User: A phenylalanine with a histidine three places further along marks the binding site on this target, a STAS domain-containing protein from Desulfovibrionaceae. I have its sequence and that of a 92-residue helical minibinder.

Target: MGTHDLLQDSAGVTLRLDGDWTIQDASALREVLLDALSRNNELRVDISGVTSTDLSMFELLHAACQSAARDSKKFVRTGKVSEAVSKAAVLSGFVDHVPFRDFWKNEECHVQDDHDRG

Starting binder: MSEQEKLLRFYAKAYRLAFRYLREELGLSEEEADAVAFDIMALMMAGRYGENDERGKAILEMFDPIREFYPEAIEKFEESGGKEKILKELEE

Predicted structure:
């Protein structure tokens, strides 16, 4: 099943998700996201290790994006995306509009504030 | 096409129809339309499970505070009969 790590380094805090993240894991993912955002005003999310997912991961990440934006917290994606997850994102169309569009299109680690992105 | 892909395509259509309706018929901003469209999908996804099922509950609870961010947008959508219109279009 899916696993997660909360990693801290000089660039900040990164939540890393690995493995399968589907509706069966929705409760665990929700708790992980809320805990990480409650403890950090800036959070990077690395889903490069996610091998399988369904709509639930996108829904929960999107909700986290909206909550973070409301609380003026930084919530951005880092790392690459697997082919399977990228295909699901493209088919879904969920990544076409703000705020999830901006979260999704950040493919690299960021070292500056979101204000430079509009 | 796999059942997972069919379901994904169904929800993608629902999202796009809802977003377009919210933007074009109700004049909502991109931010409001996106938030309400995702909330609609969350309700549809959760509806696949029982009332006390932790899977659907987890999704809906993540959206509870978001509904409070956009109460006027939600009200506009409900008063317009938007849910019925979008469901009808999904039935083709």

How do they fit together?

Reply: The binder's first helix lies along the target's Leu91, Phe94 and His97, its second crosses Leu55, Glu59 and His62, and its third runs from Ile23 to Arg70. All structures and binding changes here are computed predictions, not measurements. Each variant carries substitutions in the binder and is compared with the parent sequence, the best design up to that point.

User: What does p.Ala58Ser do to the strength of the complex?

Reply: It weakens it, in the prediction. Ala58 rests against the target's Ala26 and Ser27, which serine only grazes. This close approach probably suits a small nonpolar group better than a hydroxyl.

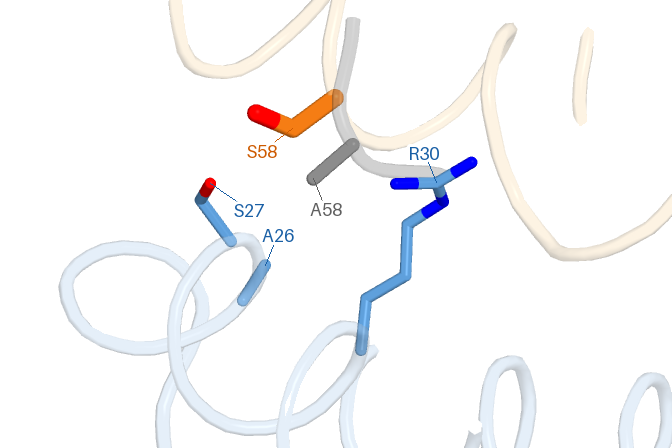
p.Ala58Ser beside the target's Ala26, Ser27 and Arg30, with the old side chain gray, the new one orange and target residues blue. Dashes in these pictures mark polar contacts in a single prediction; a bond that most other predictions lack is treated as absent in the text.

User: Should p.Met45Tyr be avoided?

Reply: No, it boosts predicted binding, and this variant becomes the parent sequence. Both side chains lie against the target's Leu55 and Ser56, but the ring may offer a broader, stiffer surface. Hydrogen bonds also appear elsewhere, to the target's Gln24, Ser27 and Gln66, while one to Glu59 goes.

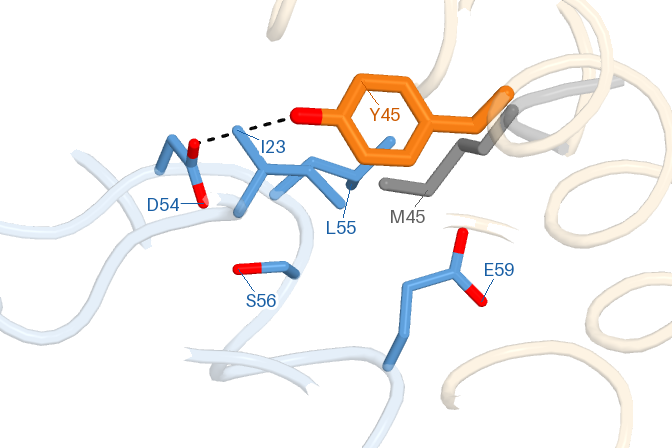
p.Met45Tyr near the target's Leu55, Ser56 and Glu59.

User: Does combining p.Arg16Pro, p.Glu31Arg and p.Glu61Ala retain, exceed or fall short of the parent sequence's binding?

Reply: It is predicted to fall far short. Proline gives up Arg16's hydrogen bonds to the target backbone at Leu91 and Ser92, and may distort the first helix. Ala61 loses the salt bridge to the target's Arg30, while position 31 trades one with Arg70 for one with Asp113. The blame cannot be assigned to any one change.

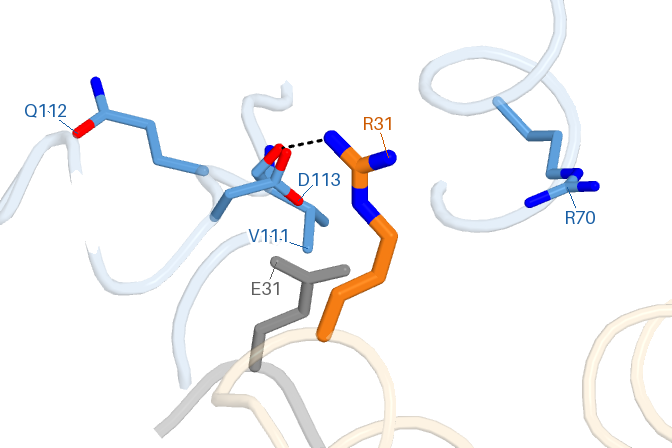
p.Glu31Arg with the target's Arg70, Val111 and Asp113.

User: What do p.Gln4Met, p.Phe19Ser and p.Phe38Met do together?

Reply: They greatly weaken the modelled complex. Met4 gains contact with the target's Asp54, and Met38 still reaches His62 and Phe94, but Ser19 loses the phenylalanine's contact with His97. The binder's Leu8 and Tyr15 also leave Phe94, suggesting a less secure first helix.

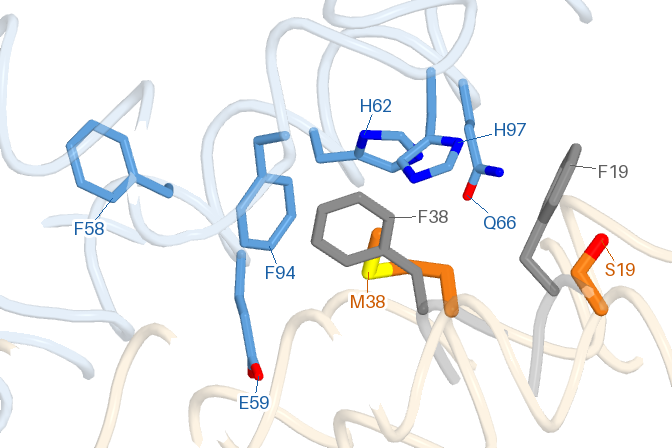
p.Phe38Met and p.Phe19Ser near the target's His62, Phe94 and His97.

User: Should I avoid combining p.Tyr15His, p.Met41Tyr and p.Ile66Tyr?

Reply: Yes, predicted binding drops sharply. His15 hydrogen-bonds to the target's His97 instead of touching Phe94, and Tyr66 keeps Gln66 but loses Ala63. Met41 lies against the target's Leu55 and Phe94, whereas tyrosine finds no lasting partner, perhaps because its ring does not fit.

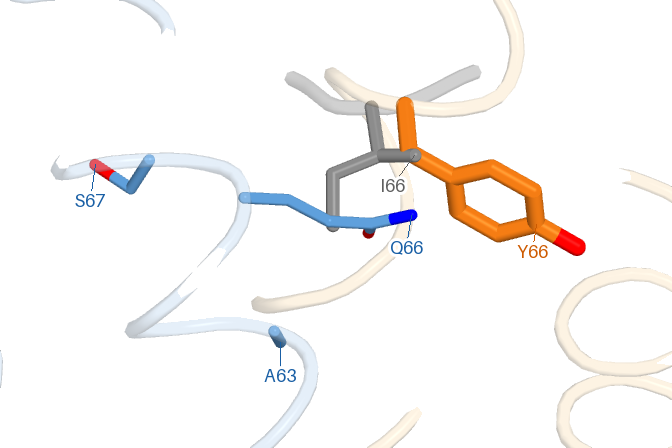
p.Ile66Tyr beside the target's Ala63, Gln66 and Ser67.

User: Does p.Ala12Asn retain, exceed or fall short of the parent sequence's binding?

Reply: It falls short in the prediction. Asparagine keeps alanine's contact with the target's Ser92 and adds a hydrogen bond to the Leu91 backbone. However, the binder's Arg16 loses its own bond there, and Leu8 and Tyr15 come off Phe94. The extra bulk may displace the helix.

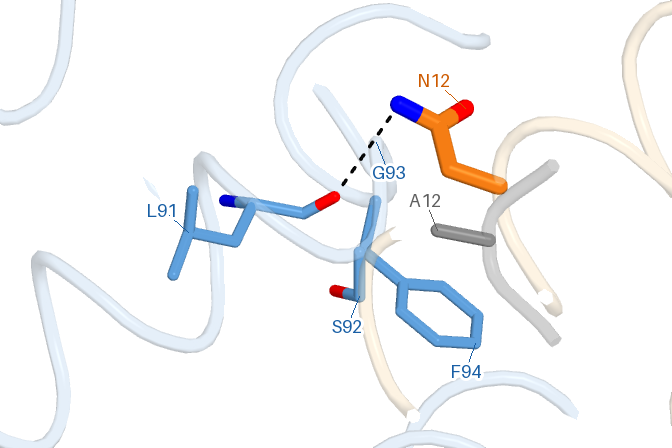
p.Ala12Asn beside the target's Leu91, Ser92 and Phe94.

User: What does p.Phe63Leu do to the strength of the complex?

Reply: Nothing notable is predicted, so the parent sequence stays. Phe63 touches the target's Glu59 and Ala63, and leucine holds neither consistently. The binder's Phe38 picks up Ala63, which may compensate.

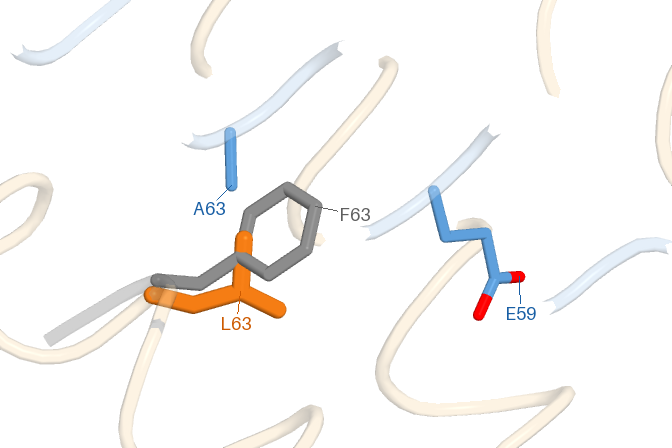
p.Phe63Leu near the target's Glu59 and Ala63.

User: Should the combination of p.Phe19Tyr, p.Tyr45Met and p.Phe69Leu be avoided?

Reply: Yes, computed binding drops. Each position keeps its target partners: His97 for 19, Leu55 and Ser56 for 45, and Arg70 for 69. Those contacts explain little, but restoring Met45 undoes the earlier gain and is a reasonable suspect.

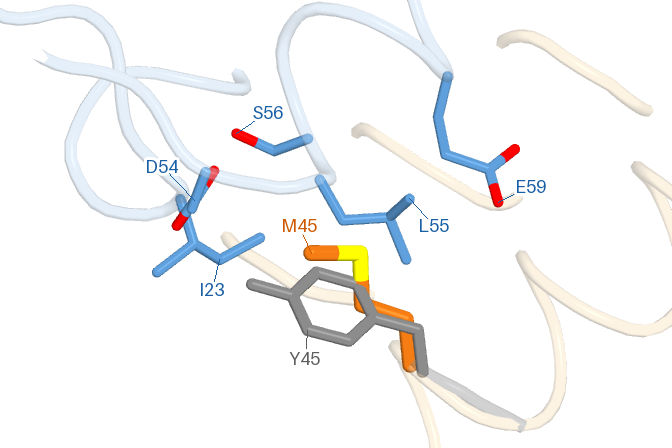
p.Tyr45Met near the target's Leu55, Ser56 and Glu59.

User: With p.Leu8Met, p.Tyr45Met and p.Arg55Ala, is binding retained, exceeded or reduced?

Reply: It is predicted to be greatly reduced, and the binder cannot be placed reliably, so its new contacts are unknown. In the parent sequence, Leu8 meets the target's Ala88 and Phe94, Tyr45 covers Leu55 and Ser56, and Arg55 lies along Ile23 and hydrogen-bonds to Gln24. Disturbing a foothold on each helix at once may be too much.

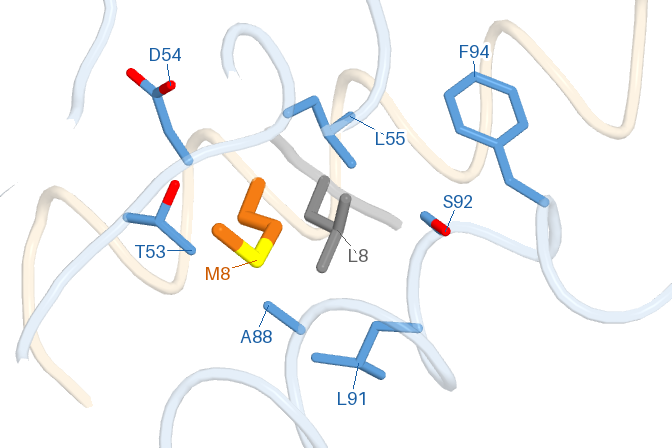
p.Leu8Met with the target's Leu55, Ala88, Leu91 and Phe94.

User: What do p.Arg20Lys, p.Phe38Val and p.Met41Ser do to the complex?

Reply: They strengthen it in the prediction, and all three pass into the new parent sequence. Position 20 has no stable target partner either way. Val38 keeps the target's His62 and Phe94 with less bulk, and Ser41 exchanges methionine's nonpolar contacts for a hydrogen bond to Glu59. Smaller side chains may let the second helix settle better, though no substitution is isolated.

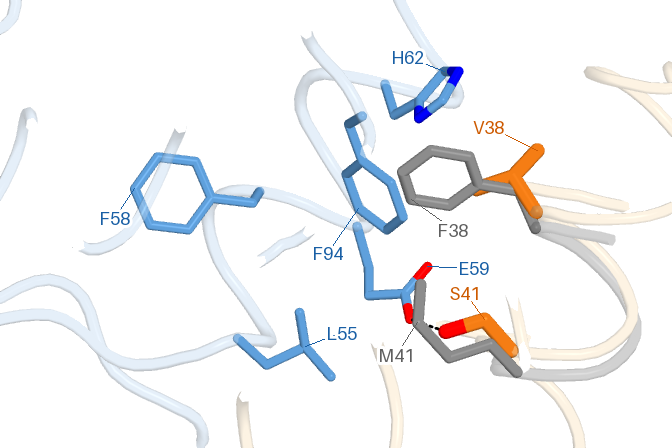
p.Phe38Val and p.Met41Ser among the target's Leu55, Glu59, His62 and Phe94.

User: Should p.Arg16Glu be avoided?

Reply: Not necessarily; it is predicted to be neutral, and Arg16 stays. In the current parent sequence, arginine forms a salt bridge with the target's Asp96. Glutamate puts a like charge there but hydrogen-bonds to His97. Either that compensates or the salt bridge contributes little.

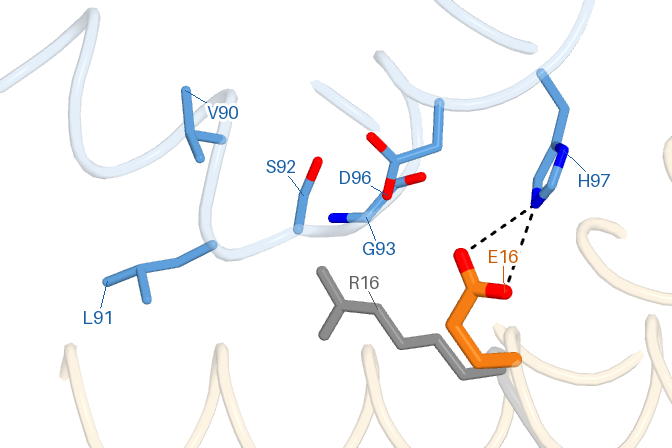
p.Arg16Glu near the target's Asp96 and His97.

User: Does a variant with p.Ala12Ile, p.Ser41Trp and p.Tyr49Trp retain, exceed or fall short of the parent sequence's binding?

Reply: It falls far short in the model. Ile12 adds the target's Leu91 to its Ser92 contact, and Trp49 stays on Ile23. Trp41 touches Leu55, Glu59 and Phe94 but loses serine's hydrogen bond. Despite the added contact, bulk at 12 and 41 may crowd the interface.

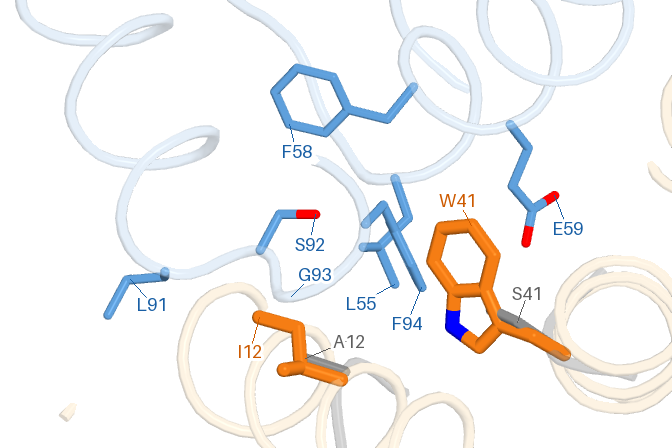
p.Ser41Trp and p.Ala12Ile near the target's Leu55, Glu59, Ser92 and Phe94.

User: What is the effect of p.Tyr11Phe, p.Ser41Gln and p.Tyr49Phe together?

Reply: They greatly weaken predicted binding. The two phenylalanines keep the tyrosines' target partners, Leu55 and Ile23 respectively. Gln41 touches Glu59 and Phe94 without making the hydrogen bond, so polarity alone seems insufficient there. The two missing tyrosine hydroxyls could also matter.

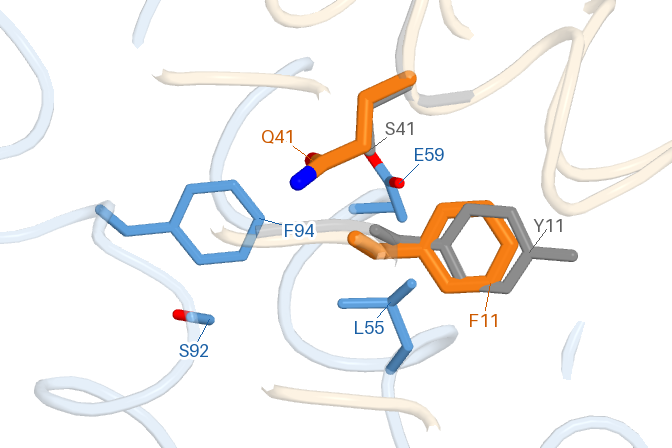
p.Ser41Gln and p.Tyr11Phe near the target's Leu55, Glu59 and Phe94.

User: Should p.Ala58Phe be avoided?

Reply: Yes, predicted binding drops steeply. The ring reaches the target's Ile23 as well as Ala26 and Ser27, but the binder shifts position, and its Tyr15 loses Gly93 and Phe94. Together with the serine variant, this suggests a spot with room for little more than a methyl group.

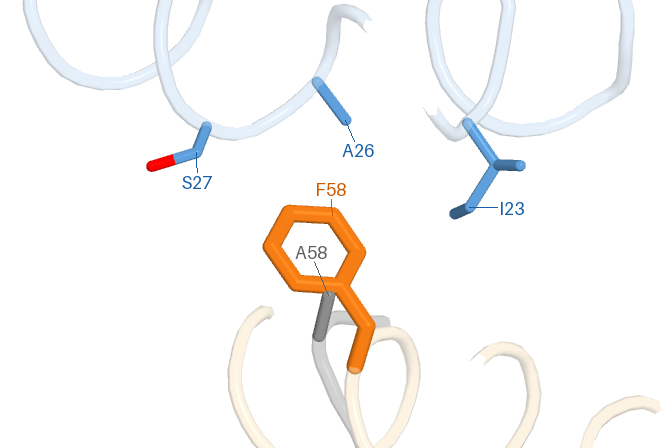
p.Ala58Phe by the target's Ile23, Ala26 and Ser27, with the old binder overlaid on the new pose.

User: Do p.Tyr15Arg, p.Val38Asn and p.Phe63Tyr together retain, exceed or fall short of the parent sequence's binding?

Reply: They are predicted to fall far short. Tyr15 spans the target's His62, Gly93, Phe94 and His97; arginine keeps only Phe94, while adding a salt bridge to Glu59 and a hydrogen bond to the Ser92 backbone. Asn38 leaves Phe94 and hydrogen-bonds to His62, and Tyr63 bonds to Glu59 and His62. The binder's Asp34 and Ser41 lose their own bonds to those residues. The new polar links probably replace existing ones while sacrificing nonpolar cover around Phe94.

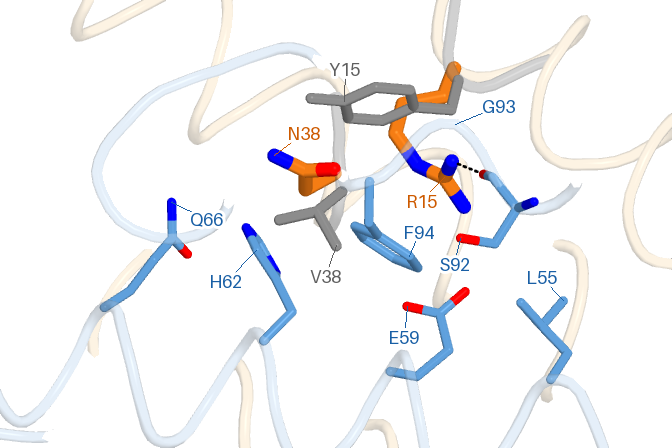
p.Tyr15Arg and p.Val38Asn among the target's Glu59, His62, Ser92 and Phe94.

User: What do p.Lys20Arg, p.Val38Ile and p.Tyr45Met do to the strength of the complex?

Reply: They weaken it, according to the model. Position 20 remains unpartnered, and Ile38 keeps the target's His62 but loses Phe94. Met45 touches Glu59 as well as Leu55 and Ser56. Every return to Met45 accompanies a predicted loss, consistent with a preference for the ring, though Ile38 may contribute here.

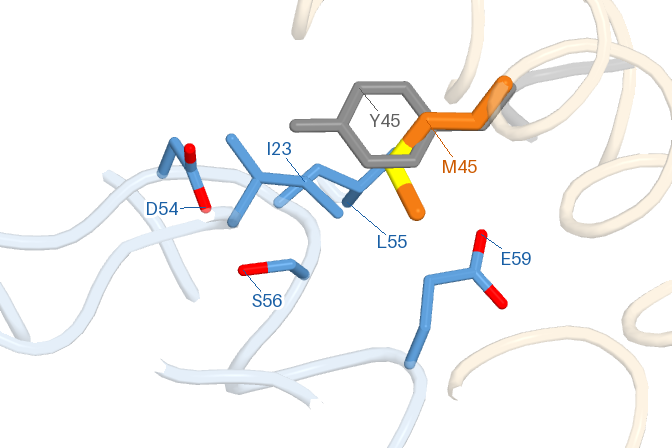
p.Tyr45Met beside the target's Leu55, Ser56 and Glu59.

User: Should I avoid combining p.Tyr11Trp, p.Pro65Trp and p.Ile66Thr?

Reply: Yes, computed binding falls a long way. Trp11 stays on the target's Leu55, and Thr66 moves from Gln66 to Ala63. Pro65 only brushes Arg70, whereas tryptophan reaches into the nonpolar patch around Leu33, Leu34 and Leu60. The contacts do not explain the loss well, though the binder's Met62 uses that patch in the parent sequence, so crowding is possible.

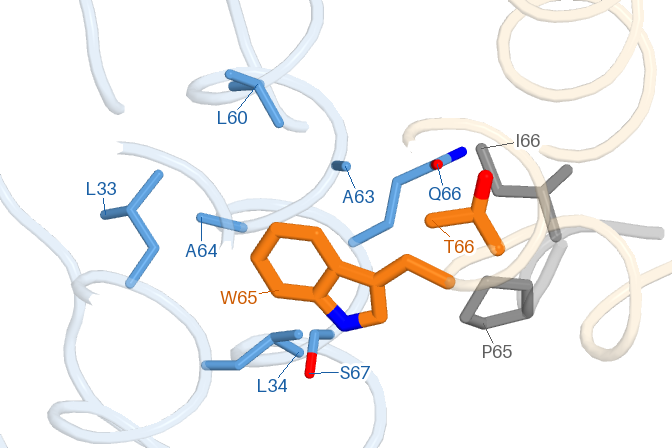
p.Pro65Trp and p.Ile66Thr near the target's Leu33, Leu34, Ala63 and Gln66, with the old binder overlaid on the new pose.

User: Does p.Phe63Asn retain, exceed or fall short of the parent sequence's binding?

Reply: It is predicted to retain it, and Phe63 stays. Asparagine loses the target's Glu59 and only skims Ala63. Since leucine is also neutral, the ring appears dispensable.

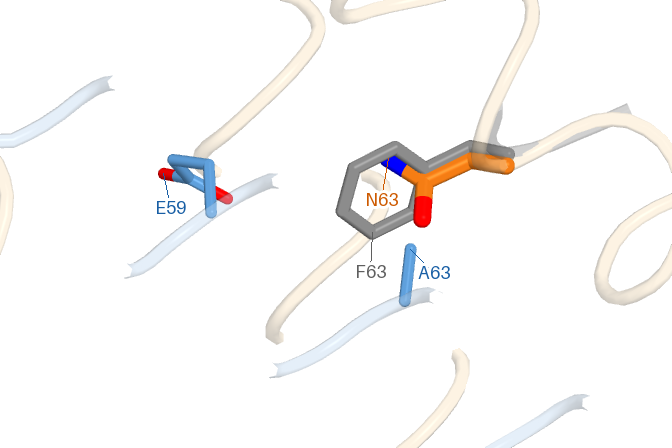
p.Phe63Asn near the target's Glu59 and Ala63.

User: Which design is best overall?

Reply: The one carrying p.Arg20Lys, p.Phe38Val, p.Met41Ser and p.Met45Tyr. It is predicted to bind far better than the starting binder, and its interface is modelled with confidence.

Final binder: MSEQEKLLRFYAKAYRLAFKYLREELGLSEEEADAVAVDISALMYAGRYGENDERGKAILEMFDPIREFYPEAIEKFEESGGKEKILKELEE

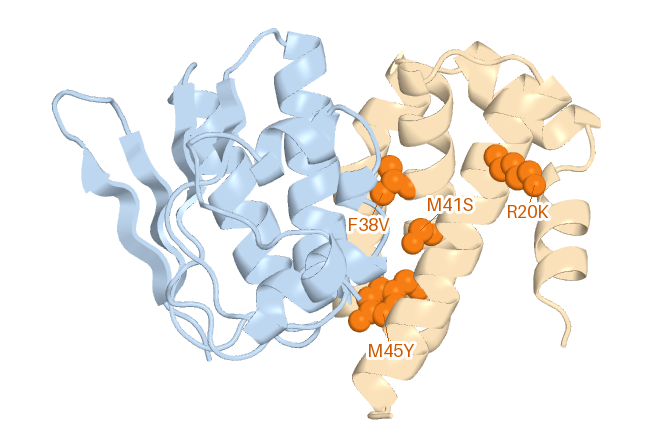
The whole final complex, with the target pale blue, the binder pale orange and side chains that differ from the start as orange spheres.

User: What does this target want from a binder?

Reply: The predictions favor tyrosine at binder position 45, over the target's Leu55 and Ser56, and alanine at 12 and 58, where the helices approach the target closely. Each preference has support from a single substitution.

With less certainty, since these positions change only in groups, they favor aromatic Tyr15 and Phe19 around the target's Phe94 and His97, compact nonpolar Val38 against His62 and Phe94, and small Ser41 hydrogen-bonded to Glu59. The final interface also uses the binder's Leu8 against Leu55 and Ala88, Arg55 against Ile23 and Gln24, and Glu61 paired with Arg30. Its Met62 fills the target's leucine-rich patch, although no variant tests that residue.

Binder position 63 tolerates leucine or asparagine, and 16 tolerates charge reversal. The predictions weigh against larger side chains at 12 and 58, against bulky ones at 41 when Val38 is present, and against adding polar bonds at the expense of cover on the target's Phe94.